# Fitting a nanobody to a tetratricopeptide repeat surface

The surface our nanobody covered was a set of neighboring helices, where aromatic and aliphatic side chains lay among charged ones. It belonged to a tetratricopeptide repeat domain-containing protein from Nitrososphaerota, and our sequence may represent just one domain.

The target: MQDITHETKKLSNVSPEAINTLYDDGKLLLCMGKYEEALQCYDRILEISPSSKRAEGYKGLALFKLKRHAEASQCYERALS

The starting nanobody: QWQLVESGGGLVQAGGSLRLSCTASGRVSGIYVTGWYRQTAGNEREWVAFIDSSGDTAYADSVKGRFTISRDNAKNTVYLQMNSLKPEDTAVYYCARIIIYPSSASSAAYWGQGTPVTVSS

Modelled complex:
């Protein structure tokens, strides 16, 4: 019953609960050390919400753990902007 | 609002050392990455070194073997030990931190004010 106001309104079938589920799944995958799978969750969120600083932060963390440091730094810069 | 306070910058001769400090105000909980960027006039900021909340570190190729990032959680402080400094290391050094709150729908990301480092030949 949540009112969503981001770009997700254009996709019509994306709910706030679906975005929250992606965050929850990504966090679990990070805890399990499944960093590439966690990255996929955050990439999906960024498709729905391209300006999400939260998703950029999580993506950066996943990339950092994958030793993809230059990519991580770009995500951090976007979260910092 | 969170604040970062940098210190330890200054003027040093080539081959010398400096230690930069970055202290965050307030308690930090959750997952975070802290790091250093640097910027010379007219250029984009470039990353230098990062440390995450688990203690994993990363360094840019230009500083590997010369710089060491470390942290003191009791003091809420991250350090950048800079050894074997070169004139090319001259820049304003910025501390940055991204905090991802485990129980929150948002993250916090912020810069410090910058601390200038000048390495003379």
């Amino acid at each position: 019953m949540q009112d969503i106001t981001h770009e997700t309104k254009k996709l019509s079938n994306v709910s706030p609960e679906a975005i929250n589920t992606l965050y929850d799944d990504g966090k679990l995958l990070l805890c399990m050390g499944k960093y590439e799978e966690a990255l996929q969750c955050y990439d999906r969120i960024l498709e729905i919400s391209p300006s999400s600083k939260r998703a950029e932060g999580y993506k950066g963390l996943a990339l950092f753990k994958l030793k993809r440091h230059a990519e991580a730094s770009q995500c951090y810069e976007r979260a910092l902007s | 609002q969170w604040q970062l306070v940098e210190s330890g910058g200054g003027l040093v001769q080539a081959g010398g050392s400096l230690r930069l400090s970055c202290t965050a105000s307030g308690r930090v909980s959750g997952i975070y990455v802290t790091g250093w960027y640097r910027q010379t006039a007219g250029n984009e900021r470039e990353w230098v070194a990062f440390i995450d909340s688990s203690g994993d570190t990363a360094y840019a190729d230009s500083v590997k073997g010369r710089f060491t990032i470390s942290r003191d959680n009791a003091k809420n402080t991250v350090y950048l030990q800079m050894n074997s400094l070169k004139p090319e290391d001259t820049a304003v050094y910025y501390c940055a931190r991204i905090i991802i709150y485990p129980s929150s729908a948002s993250s916090a990301a912020y810069w410090g004010q910058g601390t200038p480092v000048t390495v003379s030949s």

Every complex here was modeled and every binding outcome predicted from those models, with nothing measured. Each step made mutations in the binder and compared the result with the parent, the best design up to that point. Residues were numbered sequentially along each chain, without an antibody numbering scheme.

## Step 1: Ala105 to Pro

We began in CDR3 with Ala105 to Pro, and predicted affinity stayed about level. Both residues hydrogen bonded to the target's Arg54 through their backbone, which may be why the ring mattered little. The starting design remained the parent.

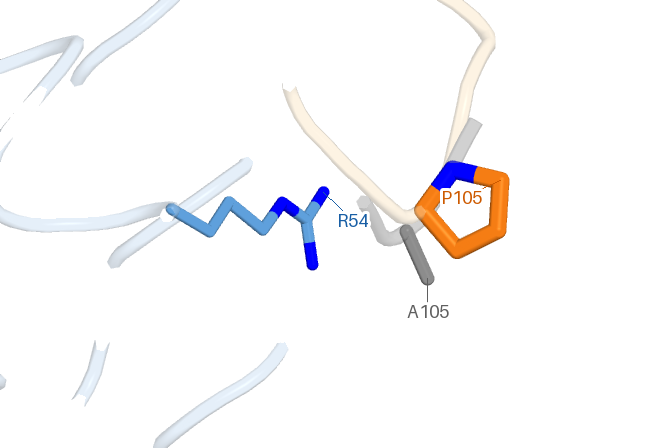
Ala105 to Pro, with the old side chain in gray, the new one in orange and target Arg54 in blue. Dashes in these pictures mark polar contacts in a single prediction; the text follows the consensus of the predictions, so the two can differ.

## Step 2: Ala58 to Ser and Ala105 to Ser

With Ala58 to Ser in CDR2 and Ala105 to Ser, predicted affinity fell. Ser58 still lay against target Phe64 and His69, while position 105 lost its hydrogen bond to target Arg54. Either that loss or a hydroxyl beside the aromatic rings could have been responsible, and neither mutation was kept.

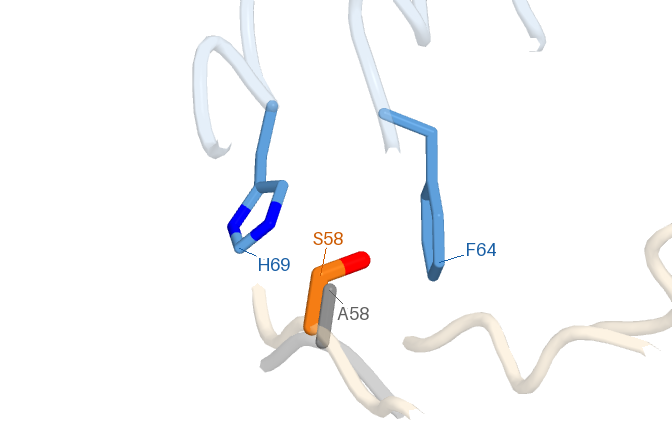
Ala58 to Ser beside target Phe64 and His69.

## Step 3: Ile98 to Ala

Ile98 to Ala, in CDR3, was predicted to impair binding and was set aside. The isoleucine had rested on the target's Tyr76 and Leu80. The variant could not be placed reliably on the target, so lost hydrophobic packing was only a likely explanation.

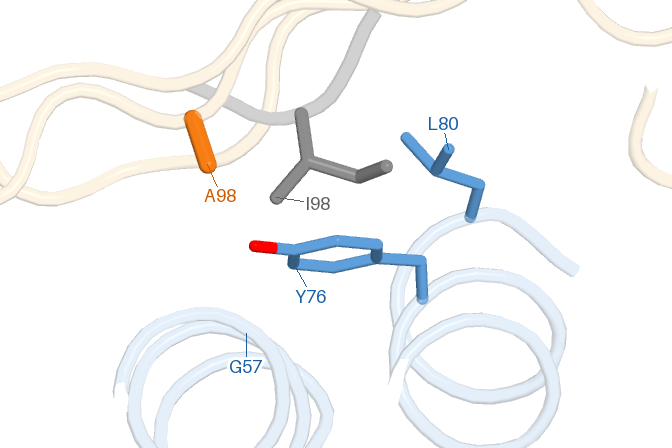
Ile98 to Ala with target Gly57, Tyr76 and Leu80.

## Step 4: Asp52 to Asn and Tyr110 to Trp

Pairing Asp52 to Asn in CDR2 with Tyr110 to Trp in CDR3 decreased predicted affinity, and the parent stood. Asp52 had touched target Phe64 and formed a salt bridge with Lys65, whereas Tyr110 only grazed target Leu80. Removing the charge was a plausible cause, but two mutations and an uncertain complex left that open.

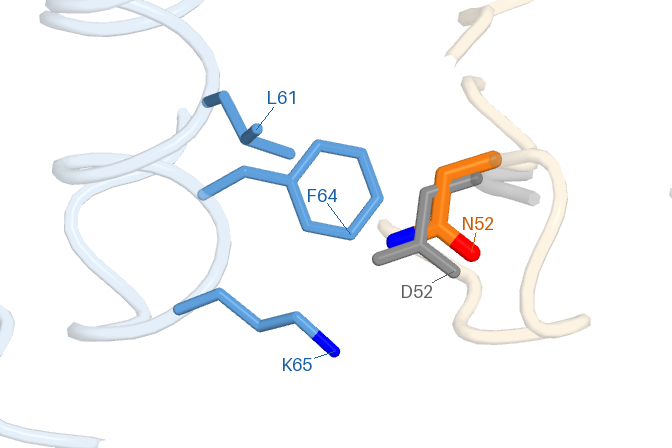
Asp52 to Asn near target Leu61, Phe64 and Lys65.

## Step 5: Ile100 to Phe and Pro102 to Leu

Next came Ile100 to Phe and Pro102 to Leu, both in CDR3, and predicted affinity rose. Like the isoleucine, Phe100 covered target Gly57, Tyr58 and Leu61, where a broad ring may better fill the space over a glycine. Leu102 made a backbone hydrogen bond to target Lys27, which the proline had hardly reached. The credit could not be divided, and both entered the new parent.

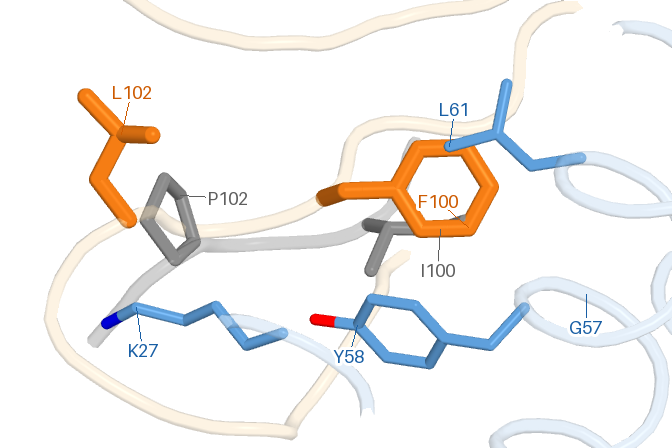
Ile100 to Phe and Pro102 to Leu with target Lys27, Gly57, Tyr58 and Leu61.

## Step 6: Ile98 to Ala

When Ile98 to Ala returned on this parent, predicted affinity fell sharply. Alanine lost the target's Tyr76 and scarcely reached Leu80, and the bond from binder Leu102 to target Lys27 disappeared too. This patch apparently needed more nonpolar bulk than a methyl group offered, so Ile98 stayed.

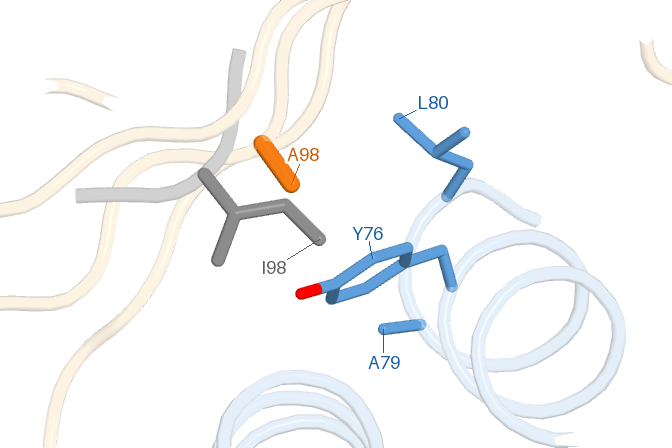
Ile98 to Ala with target Tyr76, Ala79 and Leu80.

## Step 7: Ala109 to Phe

Ala109 to Phe, late in CDR3, was expected to hurt and was dropped. Alanine had touched target Leu80, and the ring added Lys53 and Ala79. Elsewhere, binder Leu102 gained target Tyr58, while binder Asp56 lost target Phe64. Perhaps accommodating the ring disturbed the wider fit.

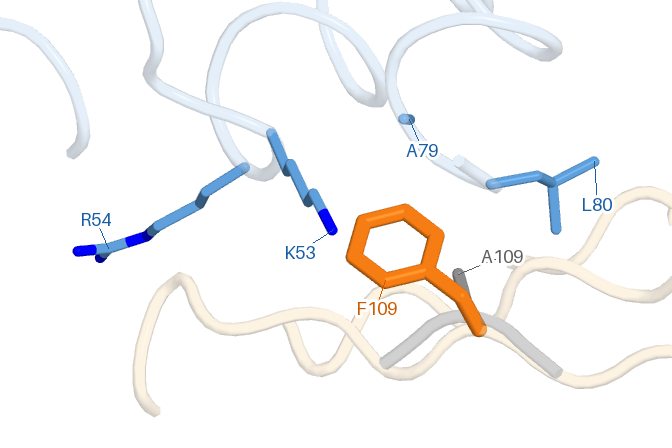
Ala109 to Phe among target Lys53, Arg54, Ala79 and Leu80.

## Step 8: Ser54 to Gln and Ala109 to Glu

Ser54 to Gln in CDR2, together with Ala109 to Glu, lowered predicted affinity. Gln54 preserved the hydrogen bond to target Lys65, and Glu109 reached target Ala79 as well as Leu80. A larger, charged residue may have suited that nonpolar spot poorly, though its effect was not isolated. Neither went forward.

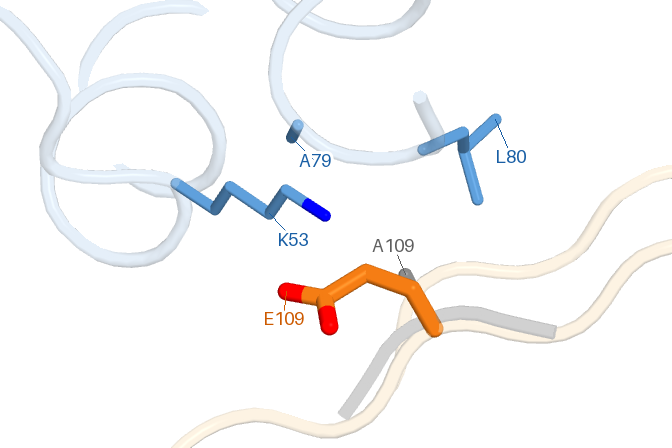
Ala109 to Glu near target Lys53, Ala79 and Leu80.

## Step 9: Ala58 to Leu and Phe100 to Leu

Ala58 to Leu with Phe100 to Leu was predicted to impair binding severely, and the pair was discarded. In the parent, Ala58 sat against target Phe64 and His69, and Phe100 against target Gly57, Tyr58 and Leu61. No dependable arrangement emerged for the variant, so crowding at position 58 was only a conjecture.

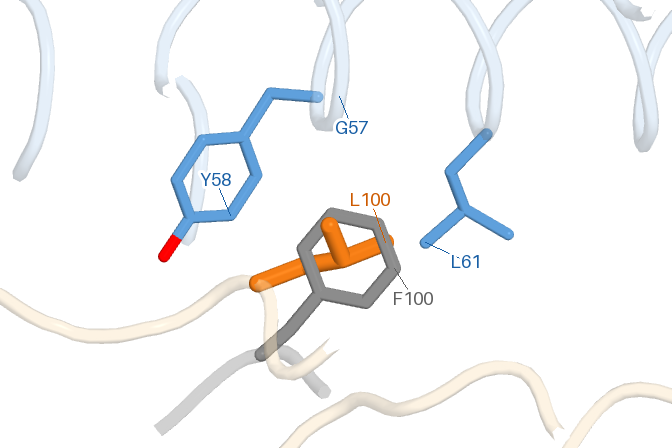
Phe100 to Leu with target Gly57, Tyr58 and Leu61.

## Step 10: Ala58 to Ser and Phe100 to Leu

When Ala58 to Ser accompanied Phe100 to Leu, predicted affinity decreased, leaving the parent in place. Ser58 kept alanine's contacts, but Leu100 no longer covered target Gly57, and binder Phe50 lost target Ser73. This variant differed from the previous one only at position 58, so its milder decline suggested that serine was tolerated there better than the bulkier leucine.

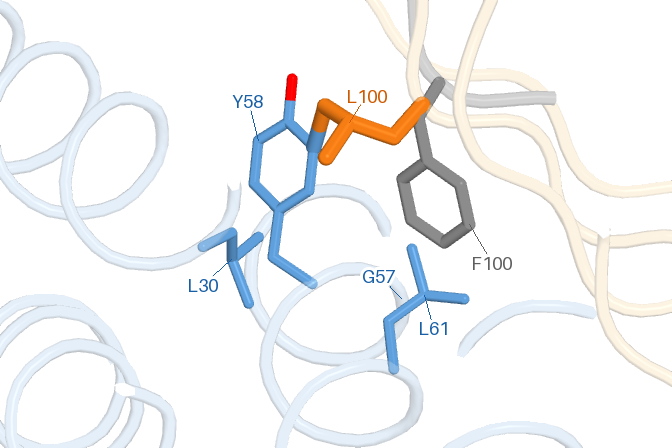
Phe100 to Leu among target Leu30, Gly57, Tyr58 and Leu61.

## Step 11: Ala58 to Asp

On its own, Ala58 to Asp was expected to hurt. Aspartate retained target His69 but lost Phe64, and binder Asp56 switched its salt bridge from target Lys65 to Lys67. In the binder's framework, Tyr37 lost its hydrogen bond to target Ser73, and Trp47 came off target His69. Added size and charge seemed to unsettle this region despite new CDR3 contacts, and the mutation was left behind.

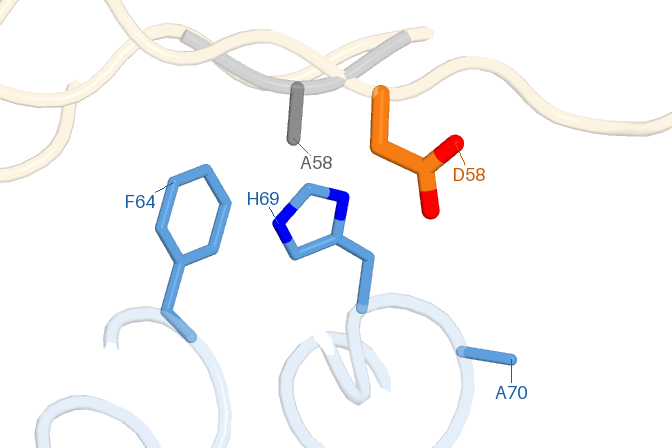
Ala58 to Asp beside target Phe64, His69 and Ala70.

## Step 12: Val33 to Tyr and Phe100 to Trp

With Val33 to Tyr in CDR1 and Phe100 to Trp, predicted affinity fell steeply. Val33 had met target Tyr76, and Phe100 had occupied the patch around target Gly57. Either replacement might have been too large, but the complex was too uncertain to tell. Both were rejected.

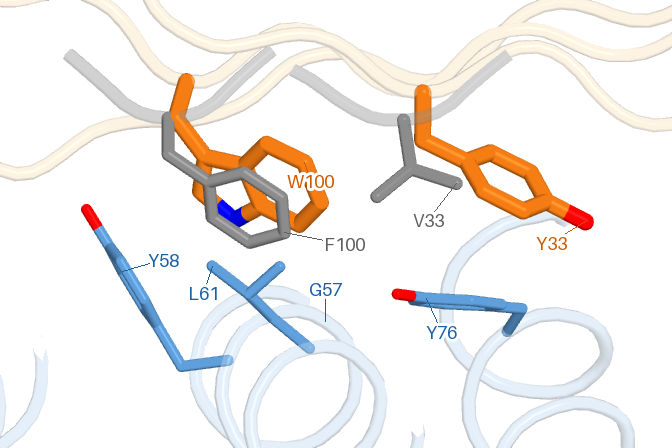
Val33 to Tyr and Phe100 to Trp with target Gly57, Tyr58, Leu61 and Tyr76.

## Step 13: Ala58 to Gly and Ala105 to Ser

Ala58 to Gly and Ala105 to Ser together increased predicted affinity, giving us a new parent. Glycine largely withdrew from target Phe64 and His69. Ala105 had by then only skimmed target Arg54, whereas Ser105 made a backbone hydrogen bond to it and leaned on target Tyr23.

Binder Asp56 also traded contact with target Phe64 for a salt bridge to Lys67, and the backbone bond to target Lys27 passed from binder Leu102 to Ser103. Ser105 had made neither of its contacts in step 2, so its value may have depended on context, and neither mutation could claim the gain alone.

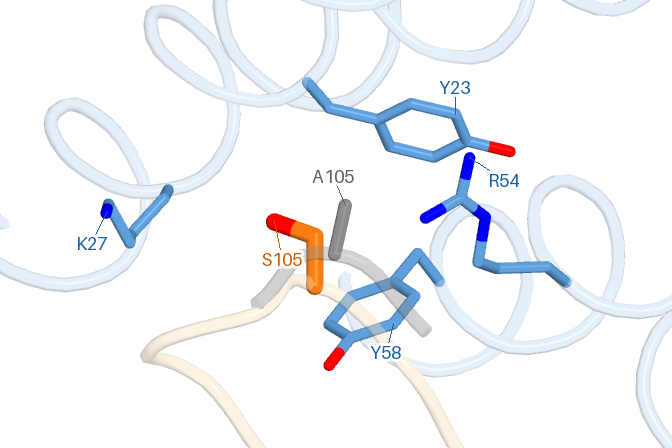
Ala105 to Ser among target Tyr23, Lys27, Arg54 and Tyr58.

## Step 14: Phe50 to His and Ser103 to Tyr

Phe50 to His in CDR2 and Ser103 to Tyr in CDR3 left predicted affinity essentially unchanged, so the parent stayed. Histidine, another flat ring, still met target Phe64, Ser73 and Tyr76, and Tyr103 preserved the backbone bond to target Lys27. Binder Val33 gained target Phe64 while binder Tyr37 lost its bond to target Ser73, possibly an even trade.

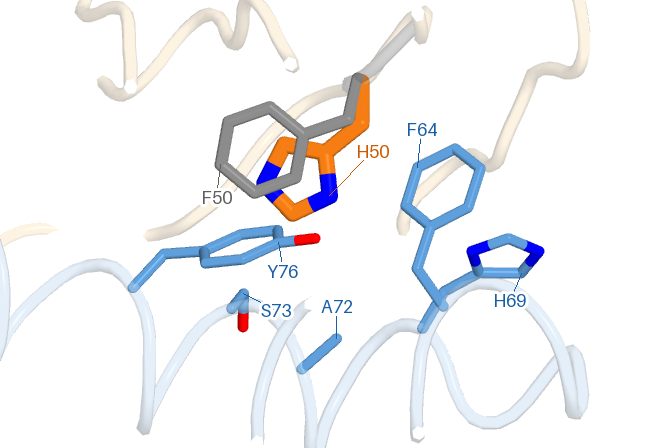
Phe50 to His with target Phe64, Ser73 and Tyr76.

## Step 15: Tyr59 to Met and Leu102 to Phe

Tyr59 to Met in CDR2, combined with Leu102 to Phe, was predicted to impair binding and was not retained. Neither residue at 59 made lasting contact. Leu102 lay on target Tyr58 in this parent, and phenylalanine added Lys27, Leu30, Cys31 and Leu61, but binder Ser103 lost its bond to target Lys27. That loss, or an effect of Met59 within the nanobody, may have outweighed the extra packing.

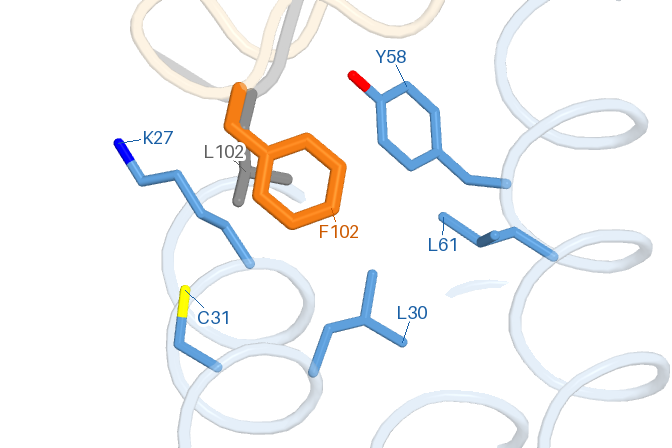
Leu102 to Phe among target Lys27, Leu30, Cys31, Tyr58 and Leu61.

## Step 16: Ser107 to Leu

Ser107 to Leu, in CDR3, was predicted to improve binding. Serine had merely brushed target Tyr58, while leucine settled against Arg54, Gly57 and Tyr58. The longer, nonpolar side chain probably buried a stretch of helix that serine had left open. Here the gain belonged to a single mutation, which joined the parent.

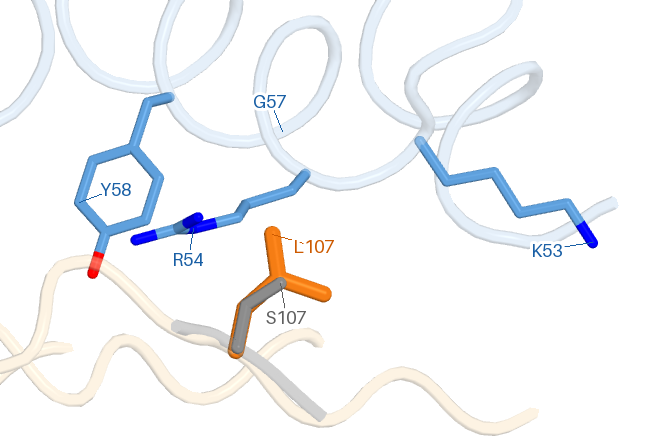
Ser107 to Leu with target Lys53, Arg54, Gly57 and Tyr58.

## Step 17: Ser104 to Ala

After Ser104 to Ala, in the same loop, predicted affinity held roughly steady. A backbone hydrogen bond to target Arg54 gave way to a glancing contact, suggesting that this bond contributed little overall. The parent kept its serine.

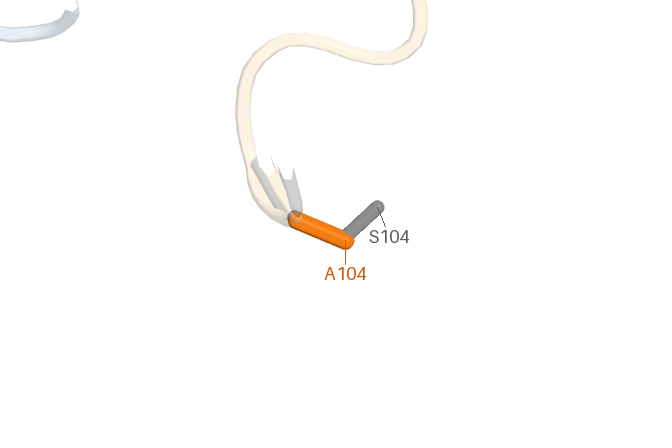
Ser104 to Ala, with no target residue near enough to be drawn.

## Step 18: Val33 to Phe and Phe50 to Tyr

Val33 to Phe with Phe50 to Tyr decreased predicted affinity, and neither was adopted. Phe33 reached beyond target Tyr76 to Leu61 and Phe64, while Tyr50 lost Phe64. Binder Tyr37 also lost its bond to target Ser73, and binder Trp47 its contact with target Ala70. The added bulk may have pushed the framework out of position.

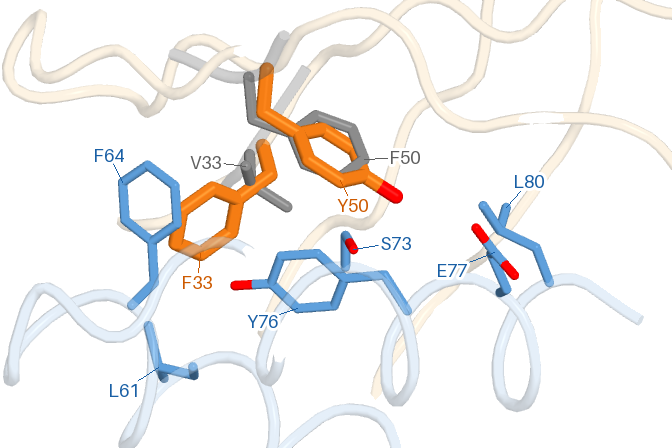
Val33 to Phe and Phe50 to Tyr with target Leu61, Phe64, Ser73 and Tyr76.

## The resulting design

The best design overall came from step 16 and carried Ala58 to Gly, Ile100 to Phe, Pro102 to Leu, Ala105 to Ser and Ser107 to Leu. Its predicted affinity stood far above that of the start, and its interface was modeled with confidence.

Its sequence: QWQLVESGGGLVQAGGSLRLSCTASGRVSGIYVTGWYRQTAGNEREWVAFIDSSGDTGYADSVKGRFTISRDNAKNTVYLQMNSLKPEDTAVYYCARIIFYLSSSSLAAYWGQGTPVTVSS

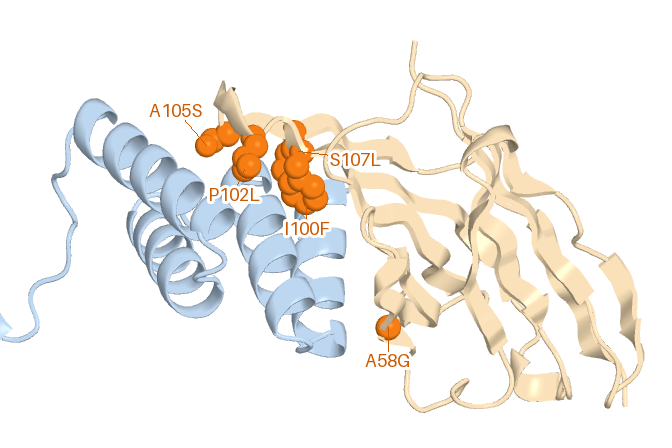
The whole final complex, with the target in pale blue, the binder in pale orange and side chains that differ from the start as orange spheres.

## What this target wanted from a binder

The predictions favored well-fitted hydrophobic side chains in CDR3: Ile98 against the target's Tyr76 and Leu80, and Leu107 against its Arg54, Gly57 and Tyr58. Single mutations supported both. On the evidence of pairs, they also favored phenylalanine at 100 over target Gly57, leucine at 102 and serine at 105, in a loop whose backbone bonded to target Lys27, Arg54 and Tyr58.

Around that core, the favored design kept a flat ring at 50 and aspartates at 52 and 56, facing target Lys65 and Lys67. Its framework aromatics Tyr37, Trp47 and Trp111 lined the target helix from His69 to Leu80, although they were never varied.

The predictions also favored staying small, with glycine or alanine at binder position 58 and alanine at 109. They disfavored trimming Ile98, and variants that put bulk or negative charge at 58 or 109, placed large rings at 33 or neutralized Asp52, though several of those mutations came only in pairs. Touching more of the target was often not enough, particularly when established contacts were lost elsewhere.